Binder edits against the ribonuclease P protein component

A phenylalanine on a helix near the N terminus stands out in the binding site of the target, the ribonuclease P protein component, where small hydrophobic and polar residues lie among many arginines and lysines.

Target sequence: MLAARNRLRTATDFSITVRSGVRNGRRNVVLYAAAIAADEPSRIGFIVSKSVGNAVVRNLVKRRLREAAAASLSEHATGLAIVVRALPASASASWDQLLADYNAALETTQNRLAGRPPRPAAKGSAGTTREGTTRA

Starting binder sequence: GDKLYSFFDDAETAKDLIDGLGSFIEYVEETRDEKYLPFYDIAKYYYSEFSKELSKAKKKGDEDDEDLLYDDFLWAIIQMMEAFDALYGDDD

Co-folded model of the target and the binder:
């Protein structure tokens, strides 16, 4: 089970990650990843909707994805917000297939996030437009 | 900073999602904010349907897991938020 500090918890955090993240779709999952502060614990959330199956199947798929995500934290302990959405095919996927899809999607999103040249993201946005809203 | 997102800032349970929808609906009814008016009917529909689902799940317990309802409600609400961003917020 993922530790509480590594759980994405609120609907707004899920939505921001899905909207702003880099996404990669595989047969069994879609994974969205967004960068957060490098010293913040990574947080991972899951969406396993009715399209996957009945409650027994959905709980099994969700438990397996939590396990895959927990394992991935050994190499991704900080700096990421991740949403993993199960697709209908995950209902009949083996553990090995589900794990392979999770890891492949994570690697692809990480390569896209890391492949960008450093940007002075703090330069304009930190000092100007949004300064007042973060103090509260 | 759009108002729609603020109704869900602390939503961690299926009930919280329903309550956030309720607050959004009240906001639109009180202000008649035209930015959110296109989402008023769908929010009312979700509020009604999700309330029924949660009530049913509480009566049965073992088949209808509140965590699973959270996933269903959350995905619907995320799609509503993305539609709002597509109309008004976007090209971020």

All structures and all changes in binding were predicted by computation, and none was checked by measurement.

The starting design was a 92-residue minibinder. Its fourth helix ran across the site, past target Phe14, while its first helix and the following loop met target Arg9, Ala11 and Thr12. Each variant was compared with its parent, the best design at that point. All edits were to the binder.

1. Y5F and A11V changed helix 1 and the loop after it. Binder Tyr5 had made a backbone hydrogen bond to target Thr12, and binder Ala11 had paired backbone to backbone with target Ala11. The variant was far less likely to bind, by the model. Phe5 kept its bond, but Val11 lost the pairing and only grazed target Arg9 and Thr10. The branched valine may have distorted the loop, though neither edit was tested alone.

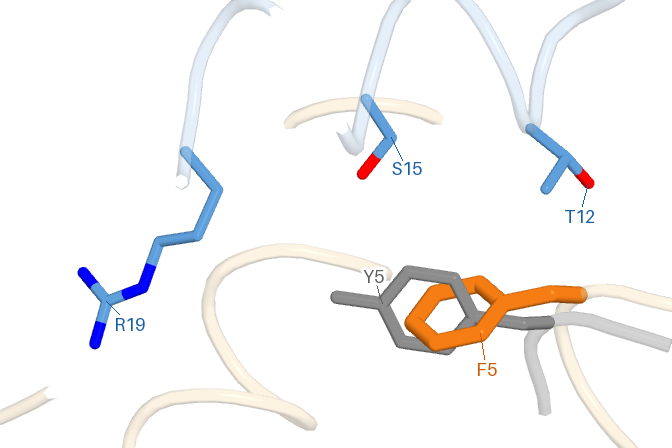
Y5F with target Thr12, Ser15 and Arg19, showing the old side chain in gray, the new one in orange and target residues in blue. Dashes in these pictures mark polar contacts in a single prediction; the text goes by what most predictions agree on, which may be fewer bonds.

2. E53K in helix 3 was combined with D71F in helix 4. Binder Glu53 had only brushed target Lys50, whereas Asp71 had packed against target Ile47 and Val48, hydrogen-bonded to the Val48 backbone and formed a salt bridge with Lys62. The pair was computed to be highly unfavorable, and the binder could not be placed reliably. Phenylalanine can make neither polar bond, and the added lysine may also have been repelled by the basic site.

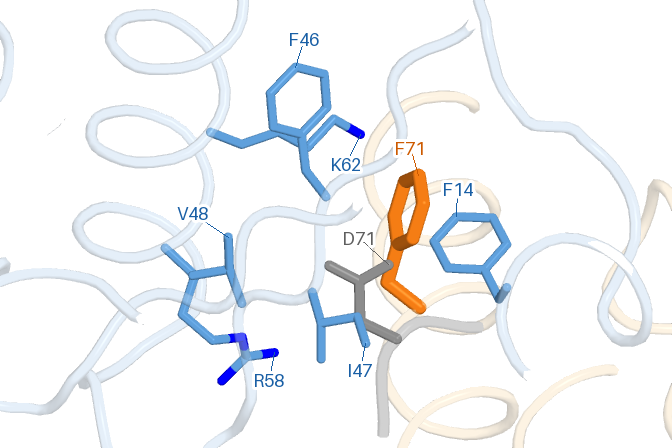
D71F with target residues including Ile47, Val48 and Lys62.

3. Y5E and L68D introduced two acids. Binder Tyr5 had bonded to target Thr12, while Leu68, in helix 4, had rested on target Ala55, Arg58 and Asn59, with a backbone hydrogen bond to Arg58. The edits were expected to reduce affinity sharply. Glu5 kept its bond and added a salt bridge to target Arg19, but Asp68 scarcely reached the target. The lost leucine contacts probably outweighed the new charge pair.

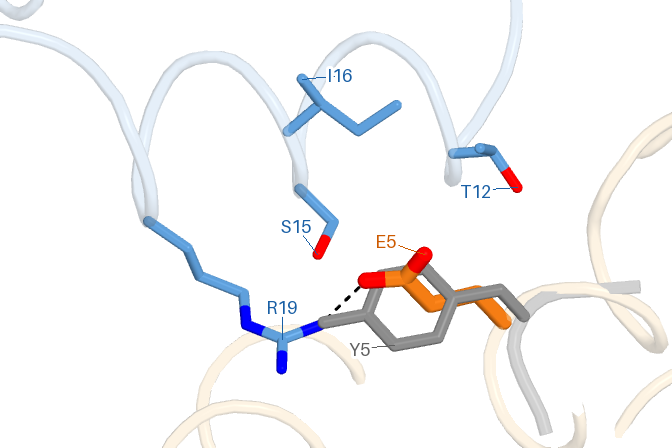
Y5E with target Thr12, Ser15, Ile16 and Arg19.

4. L68F enlarged the binder leucine that lay against target Ala55, Arg58 and Asn59. This variant underperformed the parent in silico. Phe68 retained all of those contacts and also reached target Lys62, so the contacts did not explain the result. A rigid ring may have fitted this surface less well than leucine.

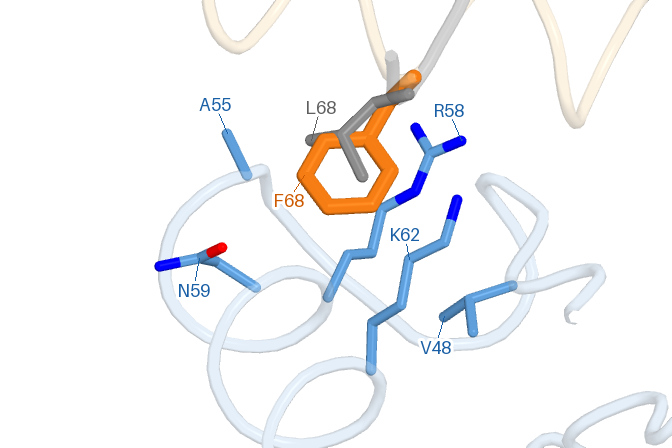
L68F with target Val48, Ala55, Arg58, Asn59 and Lys62.

5. E63L replaced a binder loop glutamate that had no stable contact with the target. Predicted binding was essentially unchanged, and the parent was retained. Leu63 found no partner either, which suggested that the position lay outside the interface.

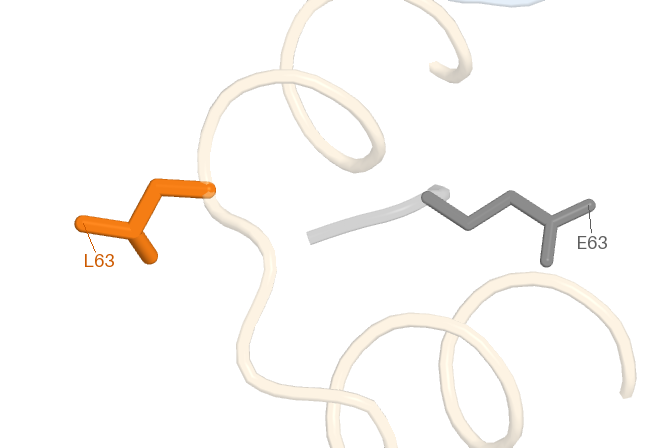
E63L, with the old binder laid onto the new pose and no target residue close enough to draw.

6. D65E lengthened a binder loop residue with no lasting target contact, and M81I replaced a helix 4 methionine that had skimmed target Ser15. Together they were computed to be unfavorable. Glu65 and Ile81 made only glancing contact with target Ala55 and Arg19, respectively. Binder Tyr5 lost its bond to target Thr12 and binder Asp71 its packing against target Val48, so the cost may have come from a shift in how the binder sat.

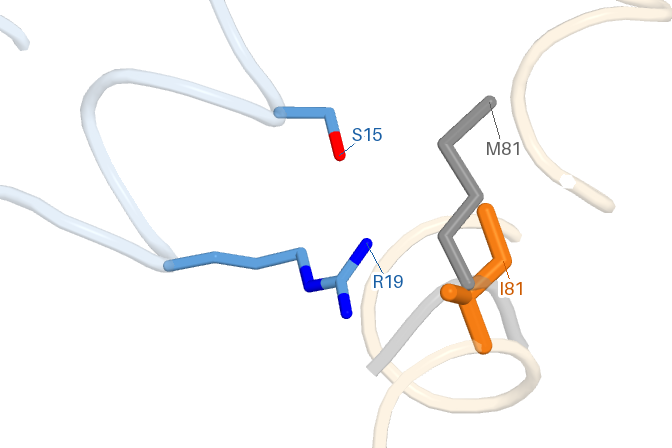
M81I with target Ser15 and Arg19.

7. A11V was paired with E82F. Binder Ala11 had made the backbone bond to target Ala11, and Glu82, in helix 4, had lightly touched target Val18 and Arg19. By the model, binding became much less likely. Phe82 packed against both of those residues, but the loop's backbone bond disappeared and binder Ile78 came away from target Val18. Both variants containing Val11 lost these two contacts, making valine the likelier cause.

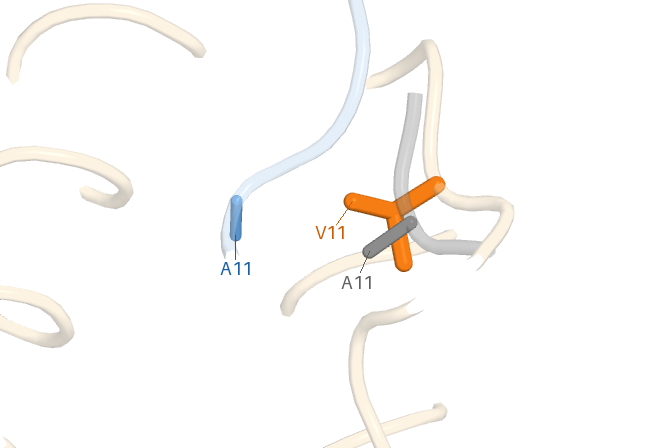
Binder edit A11V with target Ala11.

8. Y70D replaced the helix 4 tyrosine that had hydrogen-bonded to the backbone of target Arg9 and Ala11. A large reduction in affinity was expected. Asp70 made no persistent contact, and binder Leu68 lost its hold on target Ala55 and Arg58. Aspartate was probably too short to span the gap, even though its charge complemented the site.

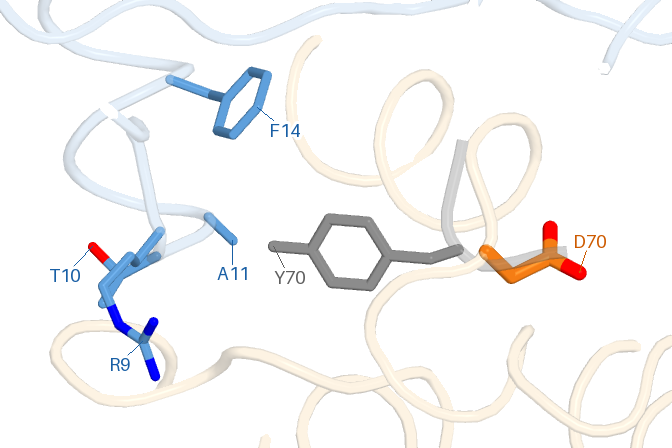
Y70D with target Arg9, Thr10, Ala11 and Phe14.

9. D71W exchanged the binder aspartate that had engaged target Ile47, Val48 and Lys62 for tryptophan. The variant underperformed severely in silico, and no reliable binding geometry emerged. As a single edit, it isolated position 71, where a bulky ring presumably could neither fit nor replace the carboxylate's hydrogen bond and salt bridge.

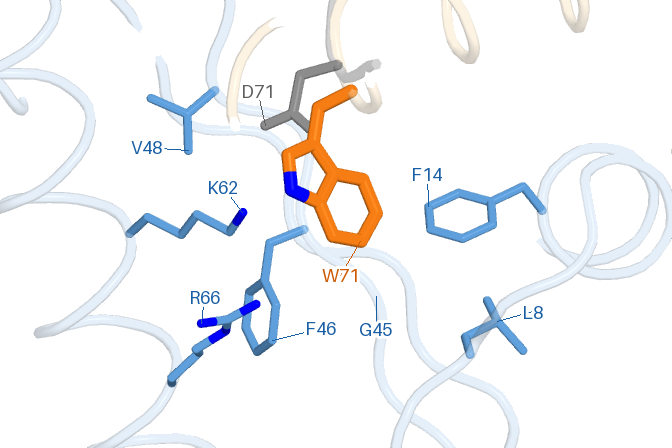
D71W with target residues including Phe14, Phe46, Val48 and Lys62.

10. F8L and D9Q altered the end of helix 1 and the adjoining loop. Binder Phe8 and Asp9 had both hydrogen-bonded to target Thr12, Phe8 through its backbone. The pair was computed to be about neutral and was not carried forward. Leu8 only grazed target Ala11 and Thr12, while Gln9 packed against Thr12 and made a backbone bond to it, perhaps offsetting the lost contacts.

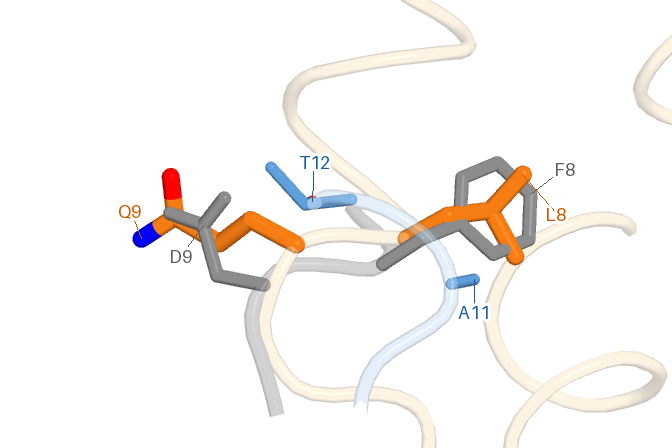
D9Q and F8L with target Ala11 and Thr12.

11. L68F and D71Y put two aromatic rings on helix 4. Binder Leu68 had contacted target Ala55, Arg58 and Asn59, and binder Asp71 had contacted target Ile47, Val48 and Lys62. The model rated this variant far less likely to bind and gave no dependable placement. L68F alone had been milder and had kept its contacts, so losing Asp71 was probably the larger factor.

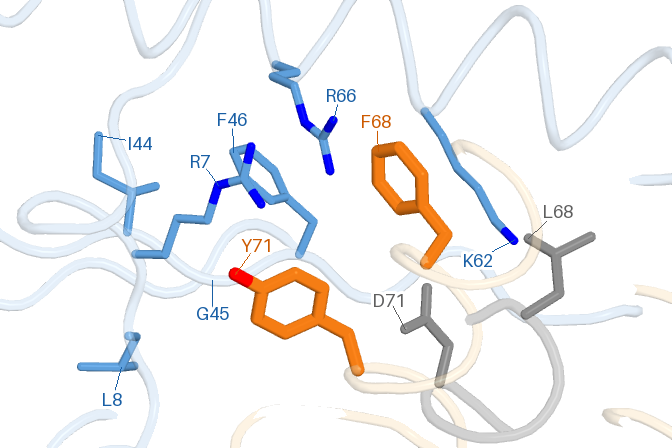
D71Y and L68F with target residues including Phe46, Lys62 and Arg66.

12. L17S and I78Q made two hydrophobic binder positions polar. Leu17, in helix 2, had marginal contact with target Ala11, while Ile78, in helix 4, had sat against target Phe14, Ser15 and Val18. The edits were expected to reduce affinity greatly, and the complex could not be modelled with confidence. Glutamine may have suited this largely nonpolar patch poorly, and serine may have loosened the binder's fold, but the effects were not separated.

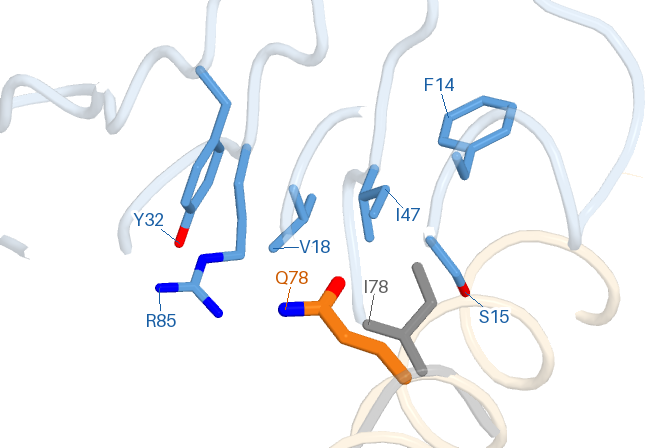
I78Q with target residues including Phe14, Ser15 and Val18.

13. D9Y and A11P changed the loop in which binder Asp9 had bonded to target Thr12 and binder Ala11 to the backbone of target Ala11. The combination was computed to be strongly unfavorable, leaving the binder's position uncertain. Proline lacks an amide hydrogen and restricts the backbone, so it plausibly broke the pairing, although tyrosine may have contributed.

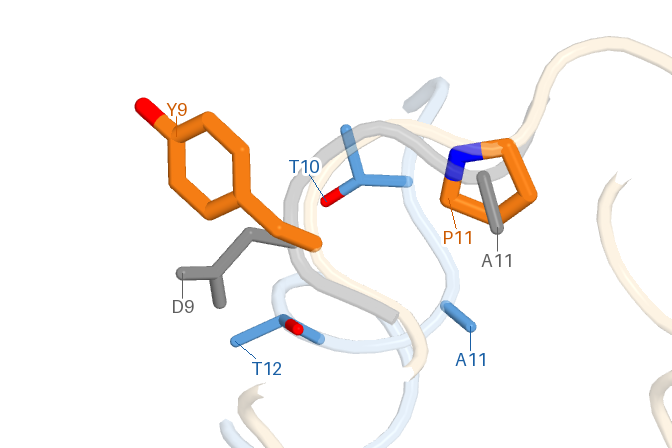
Binder edits A11P and D9Y with target Thr10, Ala11 and Thr12.

14. E12P and E82Q replaced two binder glutamates. Glu12, in the loop, had packed against target Arg9 and formed a salt bridge with it, while Glu82 had brushed target Val18 and Arg19. The variant was less likely to bind, by the model. Pro12 kept only faint contact with Arg9, as did Gln82 with Val18, and the backbone bond between the two Ala11 residues was lost. Disruption of the loop was the likelier explanation.

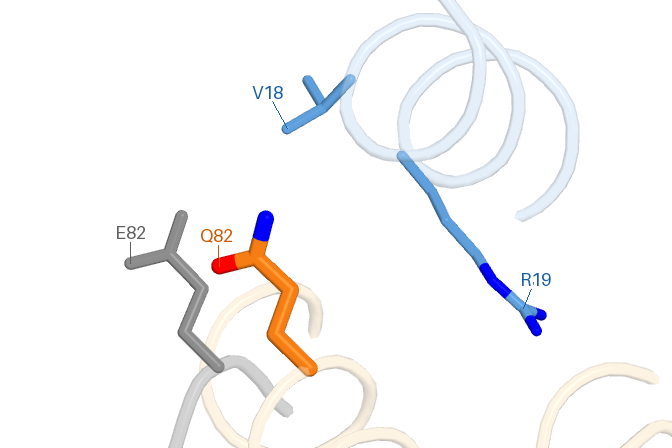
E82Q with target Val18 and Arg19.

15. E82K reversed the charge of binder Glu82, at the fringe of target Val18 and Arg19. It performed about as well as the parent in silico and was not adopted. Lys82 had no stable target contact. Binder Ile78 lost its packing against target Val18, while binder Tyr5 gained some against target Ser15. The acid at position 82 apparently contributed little.

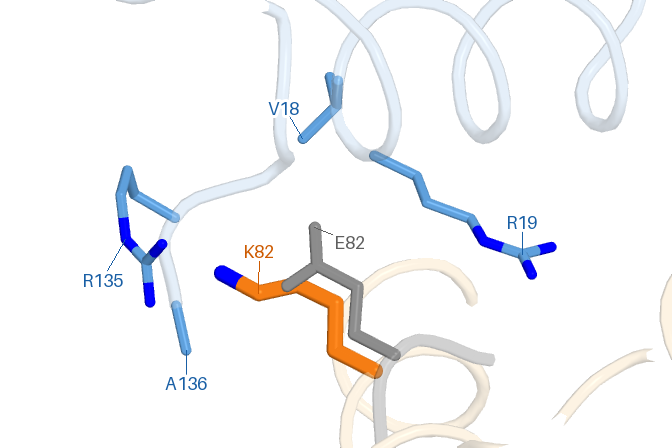
E82K with target Val18, Arg19, Arg135 and Ala136.

16. D67W replaced a helix 4 aspartate that had just reached target Lys62. The edit was expected to reduce affinity. Trp67 lay against target Asn59, Lys62 and Arg66, but binder Tyr70 lost its hydrogen bond to the backbone of target Arg9. That loss, or the removal of an acid near basic residues, may have outweighed the added packing.

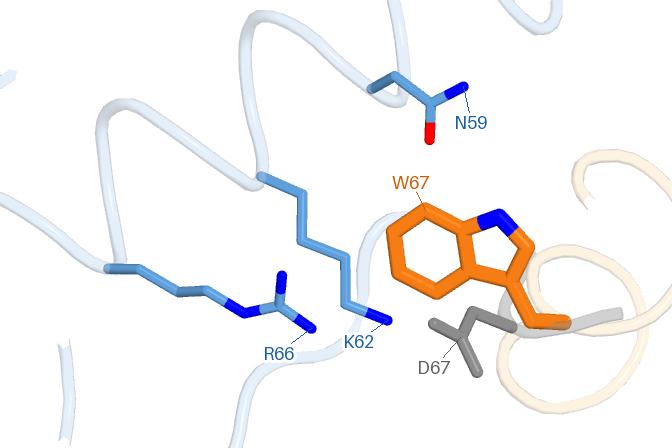
D67W with target Asn59, Lys62 and Arg66.

17. M81E and E82I changed neighbors in helix 4. Binder Met81 had made only slight contact with target Ser15, as had Glu82 with target Val18 and Arg19. The variant outperformed the parent in silico, and both edits were carried forward. Glu81 hydrogen-bonded to Ser15, and Ile82 packed against Arg19, whose long aliphatic stem can support a hydrophobic partner. Firming up two marginal contacts probably helped, but neither edit could be credited alone.

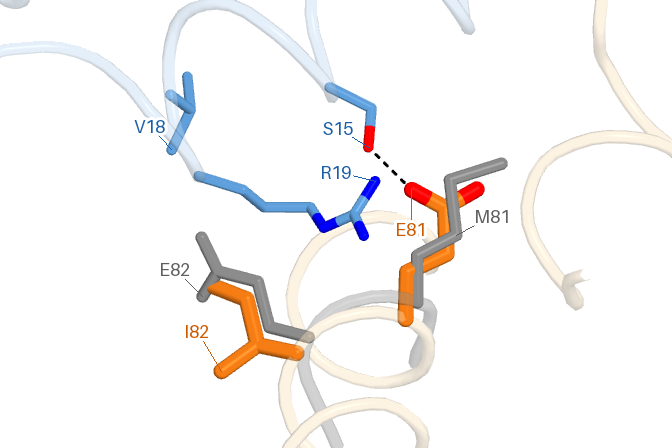
M81E and E82I with target Ser15, Val18 and Arg19.

18. Y70W was made in the new parent, where binder Tyr70 hydrogen-bonded to the backbone of target Ala11. The edit was expected to enhance affinity and was kept. Trp70 packed against target Thr10, Ala11 and Phe14. Its broad ring probably buried enough surface to outweigh the loss of that hydrogen bond and of the one from binder Tyr5 to target Thr12.

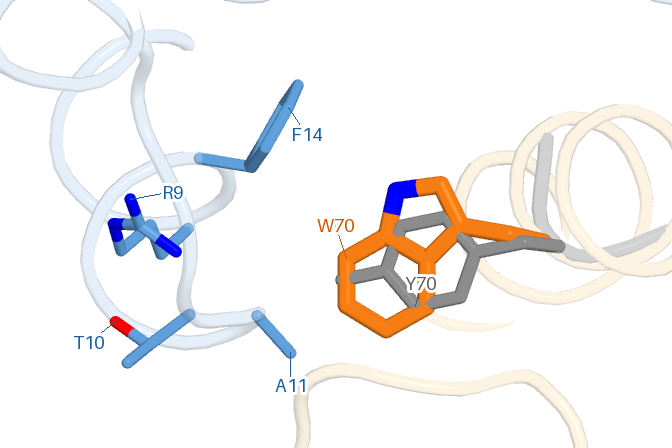
Y70W with target Arg9, Thr10, Ala11 and Phe14.

The best design overall carried Y70W, M81E and E82I. By the model, it was far more likely to bind than the starting design, and its interface was predicted with confidence.

Final binder sequence: GDKLYSFFDDAETAKDLIDGLGSFIEYVEETRDEKYLPFYDIAKYYYSEFSKELSKAKKKGDEDDEDLLWDDFLWAIIQMEIAFDALYGDDD

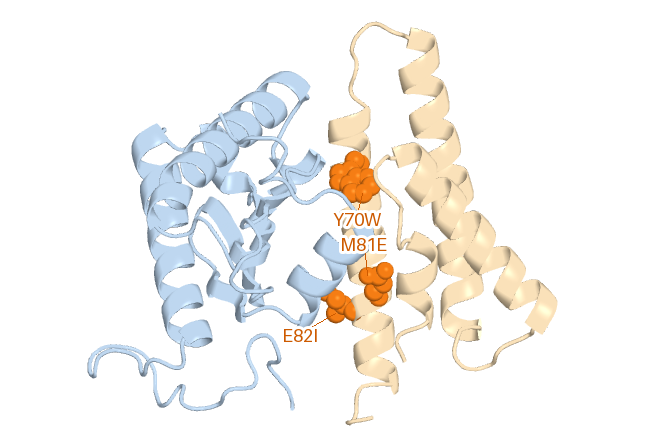
The final complex, with the target in pale blue, the binder in pale orange and the side chains that differ from the start as orange spheres.

For this target, the predictions favored a helix with a hydrophobic face and well-placed acids. Binder Trp70, Leu74 and Ile78 surrounded target Phe14, and binder Trp75 covered target Val18, Ile47 and Arg85. Position 70 did best with a large aromatic side chain, whereas position 68, against target Ala55, Arg58 and Asn59, preferred leucine to phenylalanine. Binder Asp71 appeared central, bonding to both the backbone of target Val48 and the charge of target Lys62. Binder Glu53, Asp72 and Asp85 paired with target Lys50, Arg58 and Arg19, respectively, although positions 72, 74, 75 and 85 were never varied. A hydrogen-bonding glutamate at 81 and a hydrophobic isoleucine at 82 were favored as a pair.

Outside that helix, the predictions favored keeping alanine at binder position 11, with its backbone paired to the target's. They disfavored variants with valine or proline there, proline at 12, an aromatic ring at 71, aspartate at 68 or 70, or glutamine at 78. Neither extra negative charge nor extra bulk, as with tryptophan at 67, was enough in itself to improve predicted binding.